# Reading a binder interface on Kbp

A binder for this site on Kbp, a potassium binding protein from Streptomyces, faces a mixed surface of aromatic rings, prolines and charged side chains. It has to cover the nonpolar parts while giving polar groups partners that make up for the water they lose.

Target sequence: MSLHSFDKEAGEKIPGLFLPSDAHEHLLKHIESVGLGRPDVFPGVQDDKITLKGKAGSQEEKEKLILASGNINGVATVDDQITVTGPAAQAARFVTVNADDNLPAIAESAYGDANKFRKVFEANRPMLGQPDKIYPGQVLRLTD

Starting minibinder, 79 residues: MSPNDRIKARYIRALKRVLKREGVPEEDRRRYVREAKREMEEDEREFGYPAVVLVIYGIARQIPGINARKFAVKVKALV

Co-folded model of the target and the binder:
């Protein structure tokens, strides 16, 4: 289980997420809204930390759940307690989008090849719906 | 005019201005603008959006002596 850091000043604004009685439902609704369906996880919210407990069918699903939960305004940390039930897979790298970044620039930095921006885009679907729609402080996953 | 057509037009207009300010010769400016339009159309077919920042960065990388990130920022500032 591991802690993942996020820029609490960046990310989606979710009204009511930090209210004690509604946090679980708001987070699950947000996860569904970015295209990740209804995962078998039980989120907890404490201050600026989200804890994810439960199951994911793959390392990729787990990583996308972490990113969807962490790229929320007001969230500084995601405590990943998700068990992967499917085959073991190599963990992706997480990188933070810098000011004035774009996917070709991130791909050039990560892979030495700006033309691999599609690889970065695919690694972050469906949360990232368009390749131009990234913002500073957003955390993305990079596959090998 | 669709939202995508408006975005493309604004970015092409801004691209022309920044190319000129950077001293790019006219024949090269016309070539870069033609390429940008083509790439925006291709991206629109693929993604449903013309991916204007991607295109501008890709153009900027071709220009000798230009910082591609700074160029893209200058174009975006004029949109």
């Amino acid at each position: 289980m591991s802690l993942h850091s996020f820029d609490k000043e960046a990310g989606e604004k979710i009204p009511g997420l930090f209210l004690p009685s509604d946090a679980h439902e708001h987070l699950l609704k947000h996860i569904e809204s970015v295209g990740l369906g209804r995962p078998d996880v039980f989120p907890g919210v404490q201050d600026d930390k989200i804890t994810l407990k439960g199951k994911a069918g793959s390392q990729e699903e787990k990583e996308k759940l972490i990113l969807a939960s962490g790229n929320i305004n007001g969230v500084a940390t995601v405590d990943d307690q998700i068990t992967v039930t499917g085959p073991a897979a190599q963990a992706a790298r997480f990188v933070t989008v810098n000011a004035d970044d774009n996917l070709p620039a991130i791909a050039e930095s990560a892979y030495g090849d700006a033309n691999k921006f599609r690889k970065v885009f695919e690694a972050n679907r469906p949360m990232l719906g368009q390749p131009d729609k990234i913002y500073p402080g957003q955390v993305l996953r990079l596959t090998d | 005019m669709s939202p995508n057509d408006r975005i493309k037009a604004r970015y092409i207009r801004a691209l022309k201005r920044v190319l000129k300010r950077e001293g790019v010769p006219e024949e090269d400016r016309r070539r870069y603008v033609r390429e940008a339009k083509r790439e925006m159309e291709e991206d629109e077919r693929e993604f449903g959006y013309p991916a204007v920042v991607l295109v501008i960065y890709g153009i900027a990388r071709q220009i000798p002596g230009i910082n591609a990130r700074k160029f893209a920022v200058k174009v975006k500032a004029l949109v």

Every structure and effect here comes from prediction, and no binding has been measured. Each variant is built on and compared with the baseline, the best design so far. Mutations are always in the binder.

## Helices 2 and 3

Problem: What does L to F at position 54, in helix 3, do?

Solution: It is predicted to be harmful. L54 lies against target P104, F117, P131 and D132, and its backbone hydrogen-bonds to D132. With phenylalanine, the binder has no reliable placement, suggesting that the ring is too bulky.

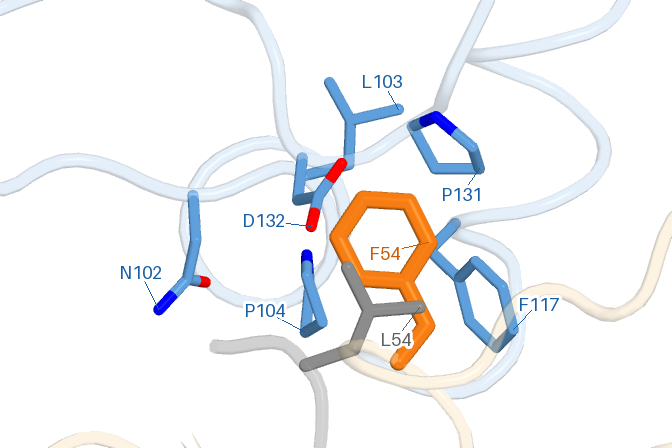
L to F at position 54 near target P104, F117, P131 and D132, with the old side chain gray, the new one orange and the target blue. Each close-up shows one of several predicted models, with close polar atoms joined by dashes; the text counts only contacts that most of the models share.

Problem: How does L to F's reverse, F to L, fare at position 47 in helix 2?

Solution: This mutation is predicted to diminish binding. F47 rests on target F117, F121 and P131, while the leucine variant cannot be docked with confidence. A flat ring probably covers this patch better.

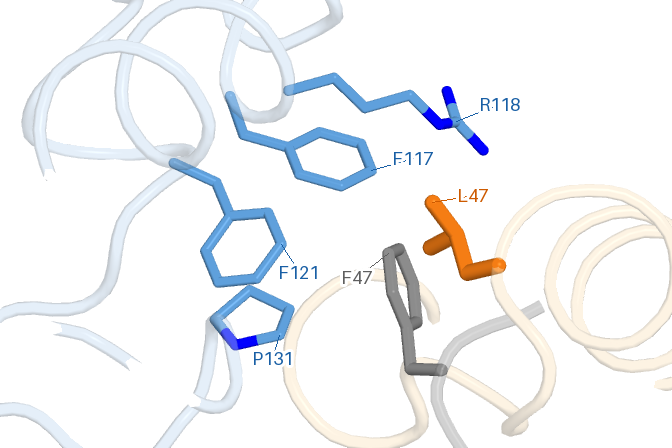
F to L at position 47, with target F117, F121 and P131.

Problem: What follows from combining E to D at position 46, F to R at position 47 and A to L at loop position 51?

Solution: The trio is predicted to be harmful. In the baseline, E46 forms a salt bridge with target R118, and A51 grazes P131 and D132. The variant's placement is uncertain. A shorter acid or a charge on the aromatic patch could be responsible, but the effects cannot be separated.

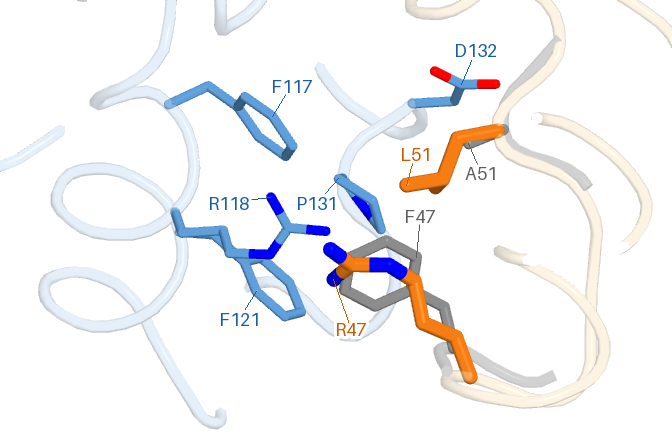
F to R at position 47 and A to L at position 51, laid onto the earlier pose near target F117, F121 and P131.

Problem: What about V to N at position 53, in helix 3?

Solution: The change is predicted to diminish binding. V53 touches target D132 and hydrogen-bonds to it through the backbone. Asparagine leaves no dependable pose, perhaps because a compact nonpolar group fits better here.

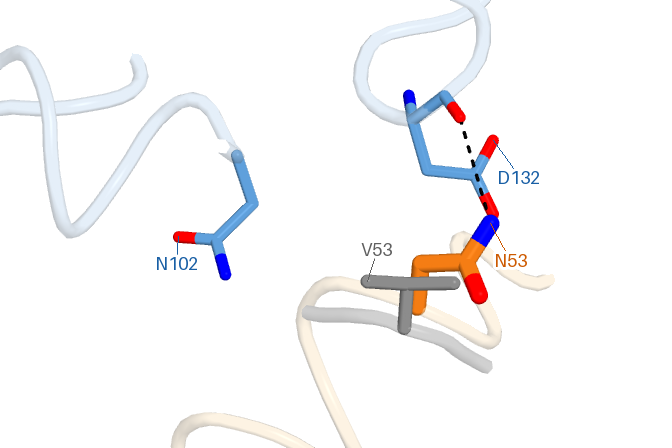
V to N at position 53, with target N102 and D132.

## Helix 4 and the start of helix 3

Problem: What is the effect of A to V at position 72, in helix 4?

Solution: It is predicted to be helpful, and V72 joins the baseline. A72 has no lasting contact with the target, and valine only brushes N102, so the contacts explain little of the gain.

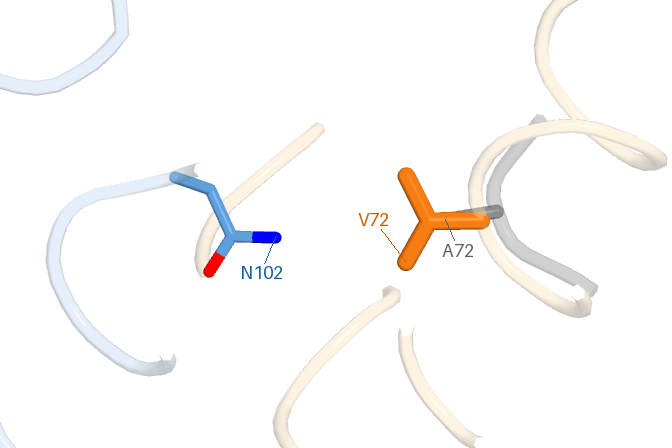
A to V at position 72, with target N102.

Problem: How does V to H at position 53 compare?

Solution: Histidine is predicted to diminish binding sharply. V53 now sits against target N102 as well as D132, whereas the variant has no trustworthy pose. The larger, polar ring may fit poorly between them.

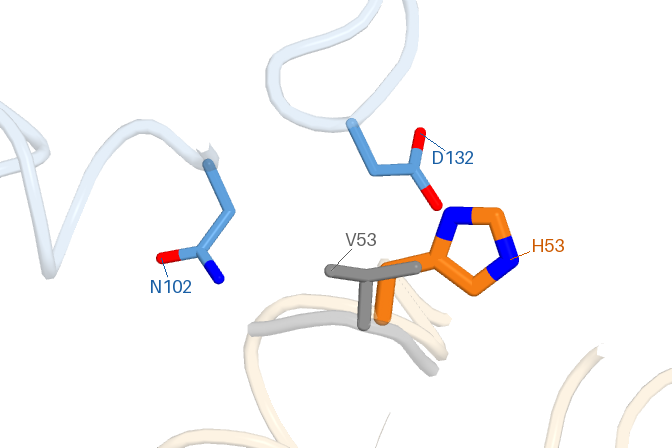
V to H at position 53, with target N102 and D132.

Problem: What comes of A to M at position 51, L to N at position 54 and Y to Q at position 57?

Solution: Together they are predicted to be very harmful. Y57, in helix 3, lies across target N102, P104 and A105 and hydrogen-bonds to E108. The variant has no credible placement. Swapping L54 and Y57 for amides plausibly removes needed nonpolar surface, though no single mutation can be blamed.

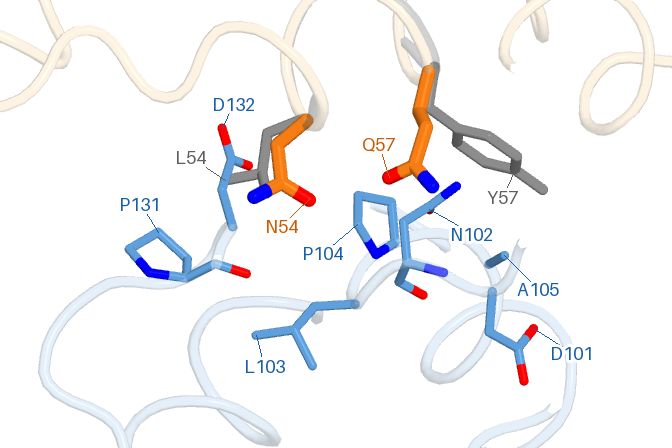
L to N at position 54 and Y to Q at position 57, laid onto the earlier pose near target N102, P104, A105 and P131.

Problem: And L to V at position 54?

Solution: Valine is predicted to boost binding greatly, and it is carried forward. It keeps leucine's contacts with target P104 and F117 and the backbone bond to D132, but gives up P131. Elsewhere, binder D43 gains a salt bridge with R118. Given the phenylalanine result, a smaller side chain may let the binder settle more comfortably.

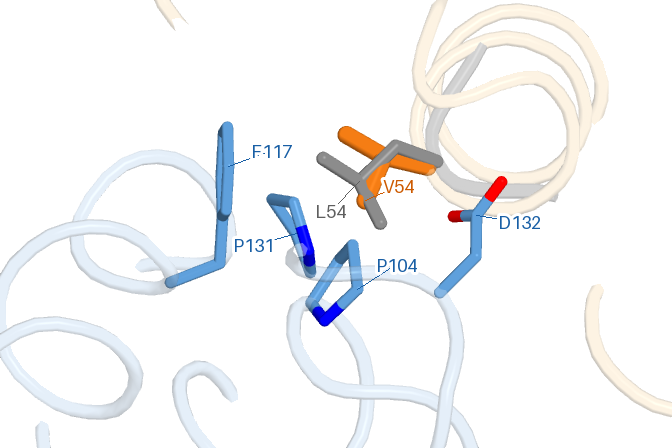
L to V at position 54, with target P104, F117, P131 and D132.

## The loops and neighboring helices

Problem: What happens with D to H at position 43 in helix 2, Y to D at loop position 49 and A to P at position 68 in helix 4?

Solution: The set is predicted to be helpful, and all three enter the baseline. H43 loses the salt bridge and only skims target F117 and R118. Y49 lay against Q130 and D132; D49 keeps Q130 but puts its negative charge near D132. Position 68 has no stable target contact either way. Binder A51 now presses on P131, but the contacts do not readily explain the gain.

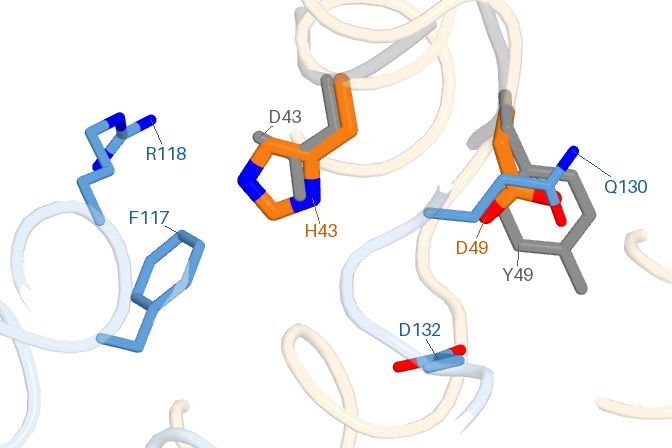
Y to D at position 49 and D to H at position 43, with target F117, R118, Q130 and D132.

Problem: What does V to K at position 53 bring?

Solution: It is predicted to be harmful. Lysine retains the contact and backbone bond with target D132, but forms no salt bridge with it and loses valine's contact with N102.

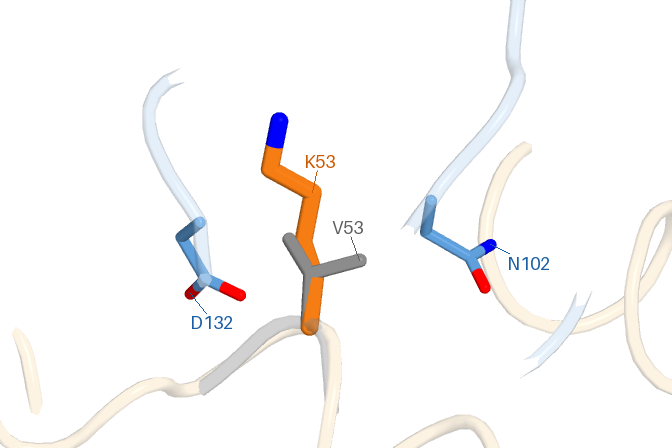
V to K at position 53, with target N102 and D132.

Problem: How does E to Q at position 46 turn out?

Solution: The mutation is predicted to diminish binding. The salt bridge with target R118 fades to a faint touch. Glutamine is about the size of glutamate, so the missing charge is the likely cause.

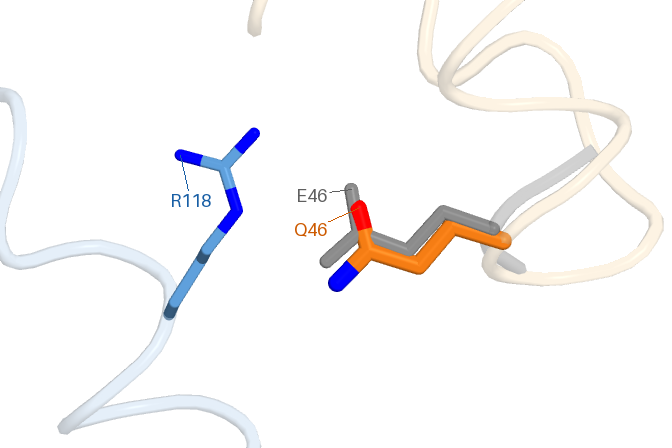
E to Q at position 46, with target R118.

Problem: What results from D to Y at position 49, V to N at position 54 and N to D at loop position 67?

Solution: This variant is predicted to be very harmful. Y49 still meets target Q130 and removes the like-charge pairing with D132, N54 keeps valine's contacts, and position 67 stays clear of the target. However, binder A51 loses P131 and binder R61 loses A114. An amide against target P104 and F117 may be costly, but that mutation is not isolated.

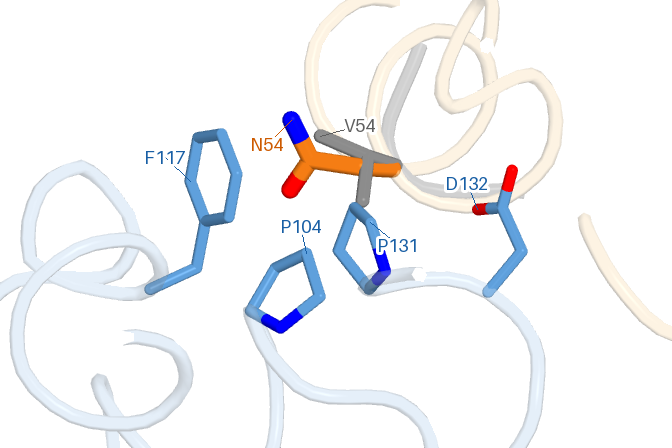
V to N at position 54, with target P104, F117, P131 and D132.

Problem: What does V to H at position 53 do on the present baseline?

Solution: It is again predicted to be harmful, though less severely. Like lysine, histidine holds on to target D132 and loses N102, which again suggests that valine's compact shape matters.

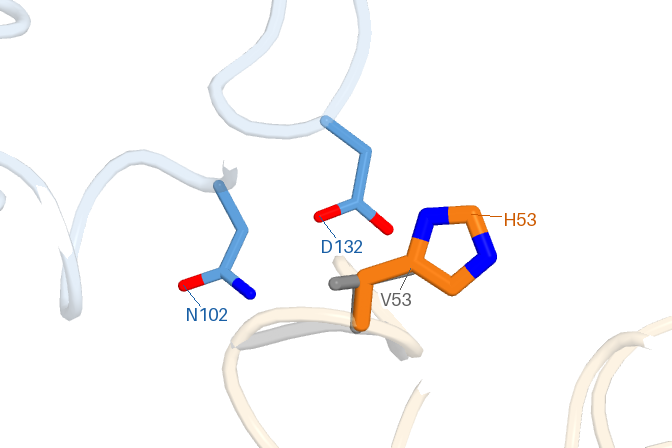
V to H at position 53, with target N102 and D132.

Problem: And F to L at position 47 on this baseline?

Solution: Leucine is predicted to diminish binding here too. Firm contact with target F117, F121 and P131 gives way to glancing contact with R118, F121 and P131. New hydrogen bonds, from binder H43 to R118 and binder D49 to Q130, apparently do not make up for the ring.

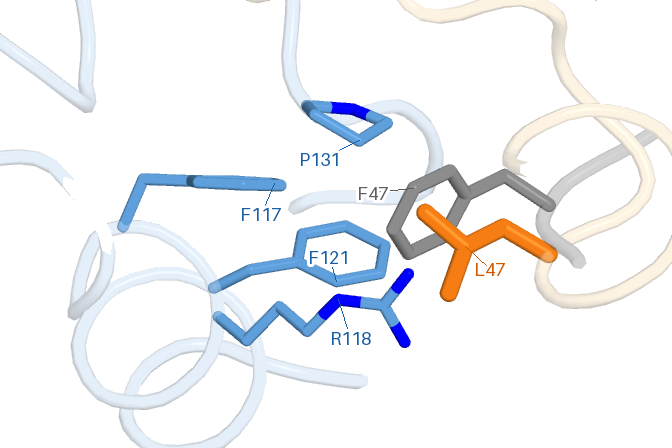
F to L at position 47, with target F117, R118, F121 and P131.

Problem: What is the outcome of E to K at position 46, F to Y at position 47 and A to R at position 51?

Solution: The combination is predicted to diminish binding greatly. The binder shifts: K46 has no partner in place of target R118, and Y47 leaves the aromatic patch, just reaching N115. R51 trades P131 for F117 and hydrogen bonds to N115. Binder V52 loses its backbone bond to D132, and binder D49 leaves Q130. The new contacts seem a poor exchange, whichever mutation drives the shift.

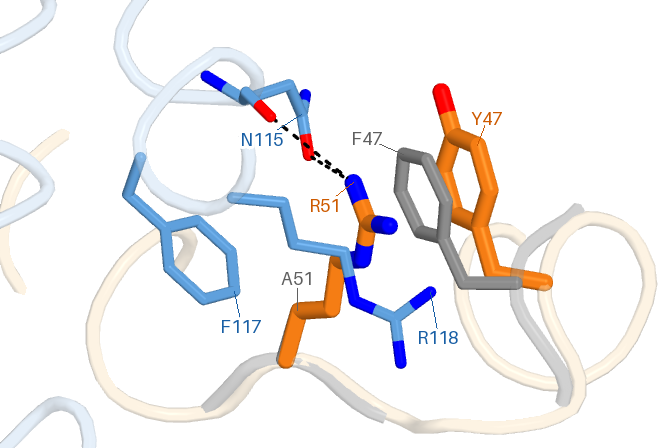
A to R at position 51 and F to Y at position 47, with the old binder laid onto the new pose near target N115, F117 and R118.

Problem: What about A to D at position 51, V to P at position 52 and V to Q at position 53?

Solution: These are predicted to be very harmful together. D51 keeps target P131 and hydrogen-bonds to the backbone of D132, but brings the two acids close. P52, with no backbone NH to donate, loses valine's bond to D132, and Q53 loses N102. Binder F47 also slips off F117, and the salt bridge from binder R61 to E108 breaks. Any of these could contribute.

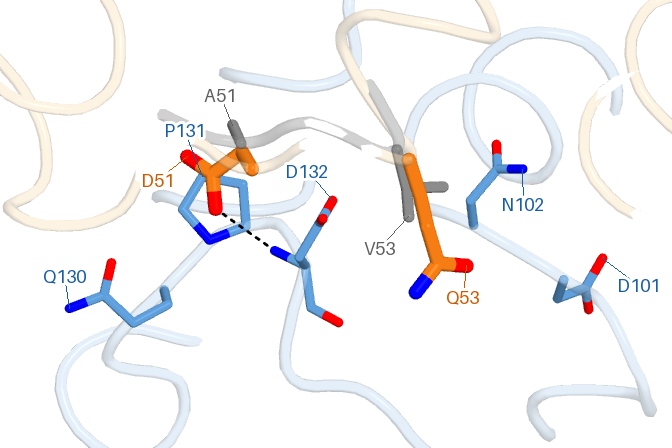
A to D at position 51 and V to Q at position 53, with target N102, P131 and D132.

## The whole interface

The best design carries H43, D49, V54, P68 and V72. It has a confidently modelled interface and is predicted to bind far better than the starting design.

Final sequence: MSPNDRIKARYIRALKRVLKREGVPEEDRRRYVREAKREMEEHEREFGDPAVVVVIYGIARQIPGINPRKFVVKVKALV

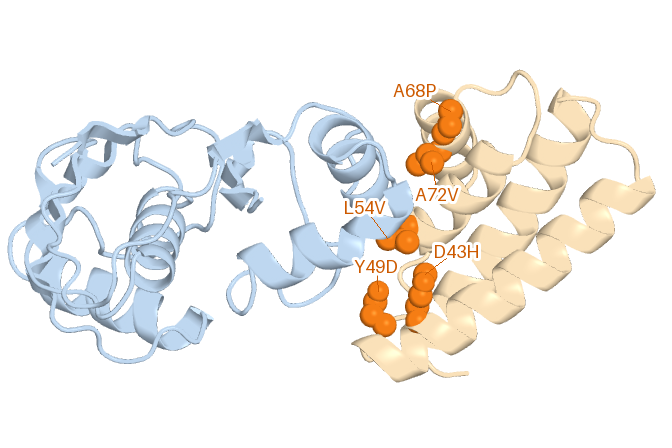
The final complex, with the target pale blue, the binder pale orange and side chains that differ from the start as orange spheres.

The predictions favor phenylalanine at binder position 47, against target F117, F121 and P131, and a negative charge at 46, facing R118. They favor compact, nonpolar valines at 53, beside N102, and at 54, against P104 and F117, with the backbone of 52 to 54 bonding to D132. Valine is also preferred to alanine at 72.

Binder Y57 covers target N102, P104, A105 and A114 and bonds to E108, while R61 pairs with E108, R69 pairs with D101, and V73 rests on D100. None of these four is tested alone.

The predictions argue against leucine at 47, a neutral amide at 46, polar or charged side chains at 53, and a bulky ring at 54. Replacing A51, putting proline at 52 and putting asparagine at 54 also look risky, though that evidence comes only from combined mutations.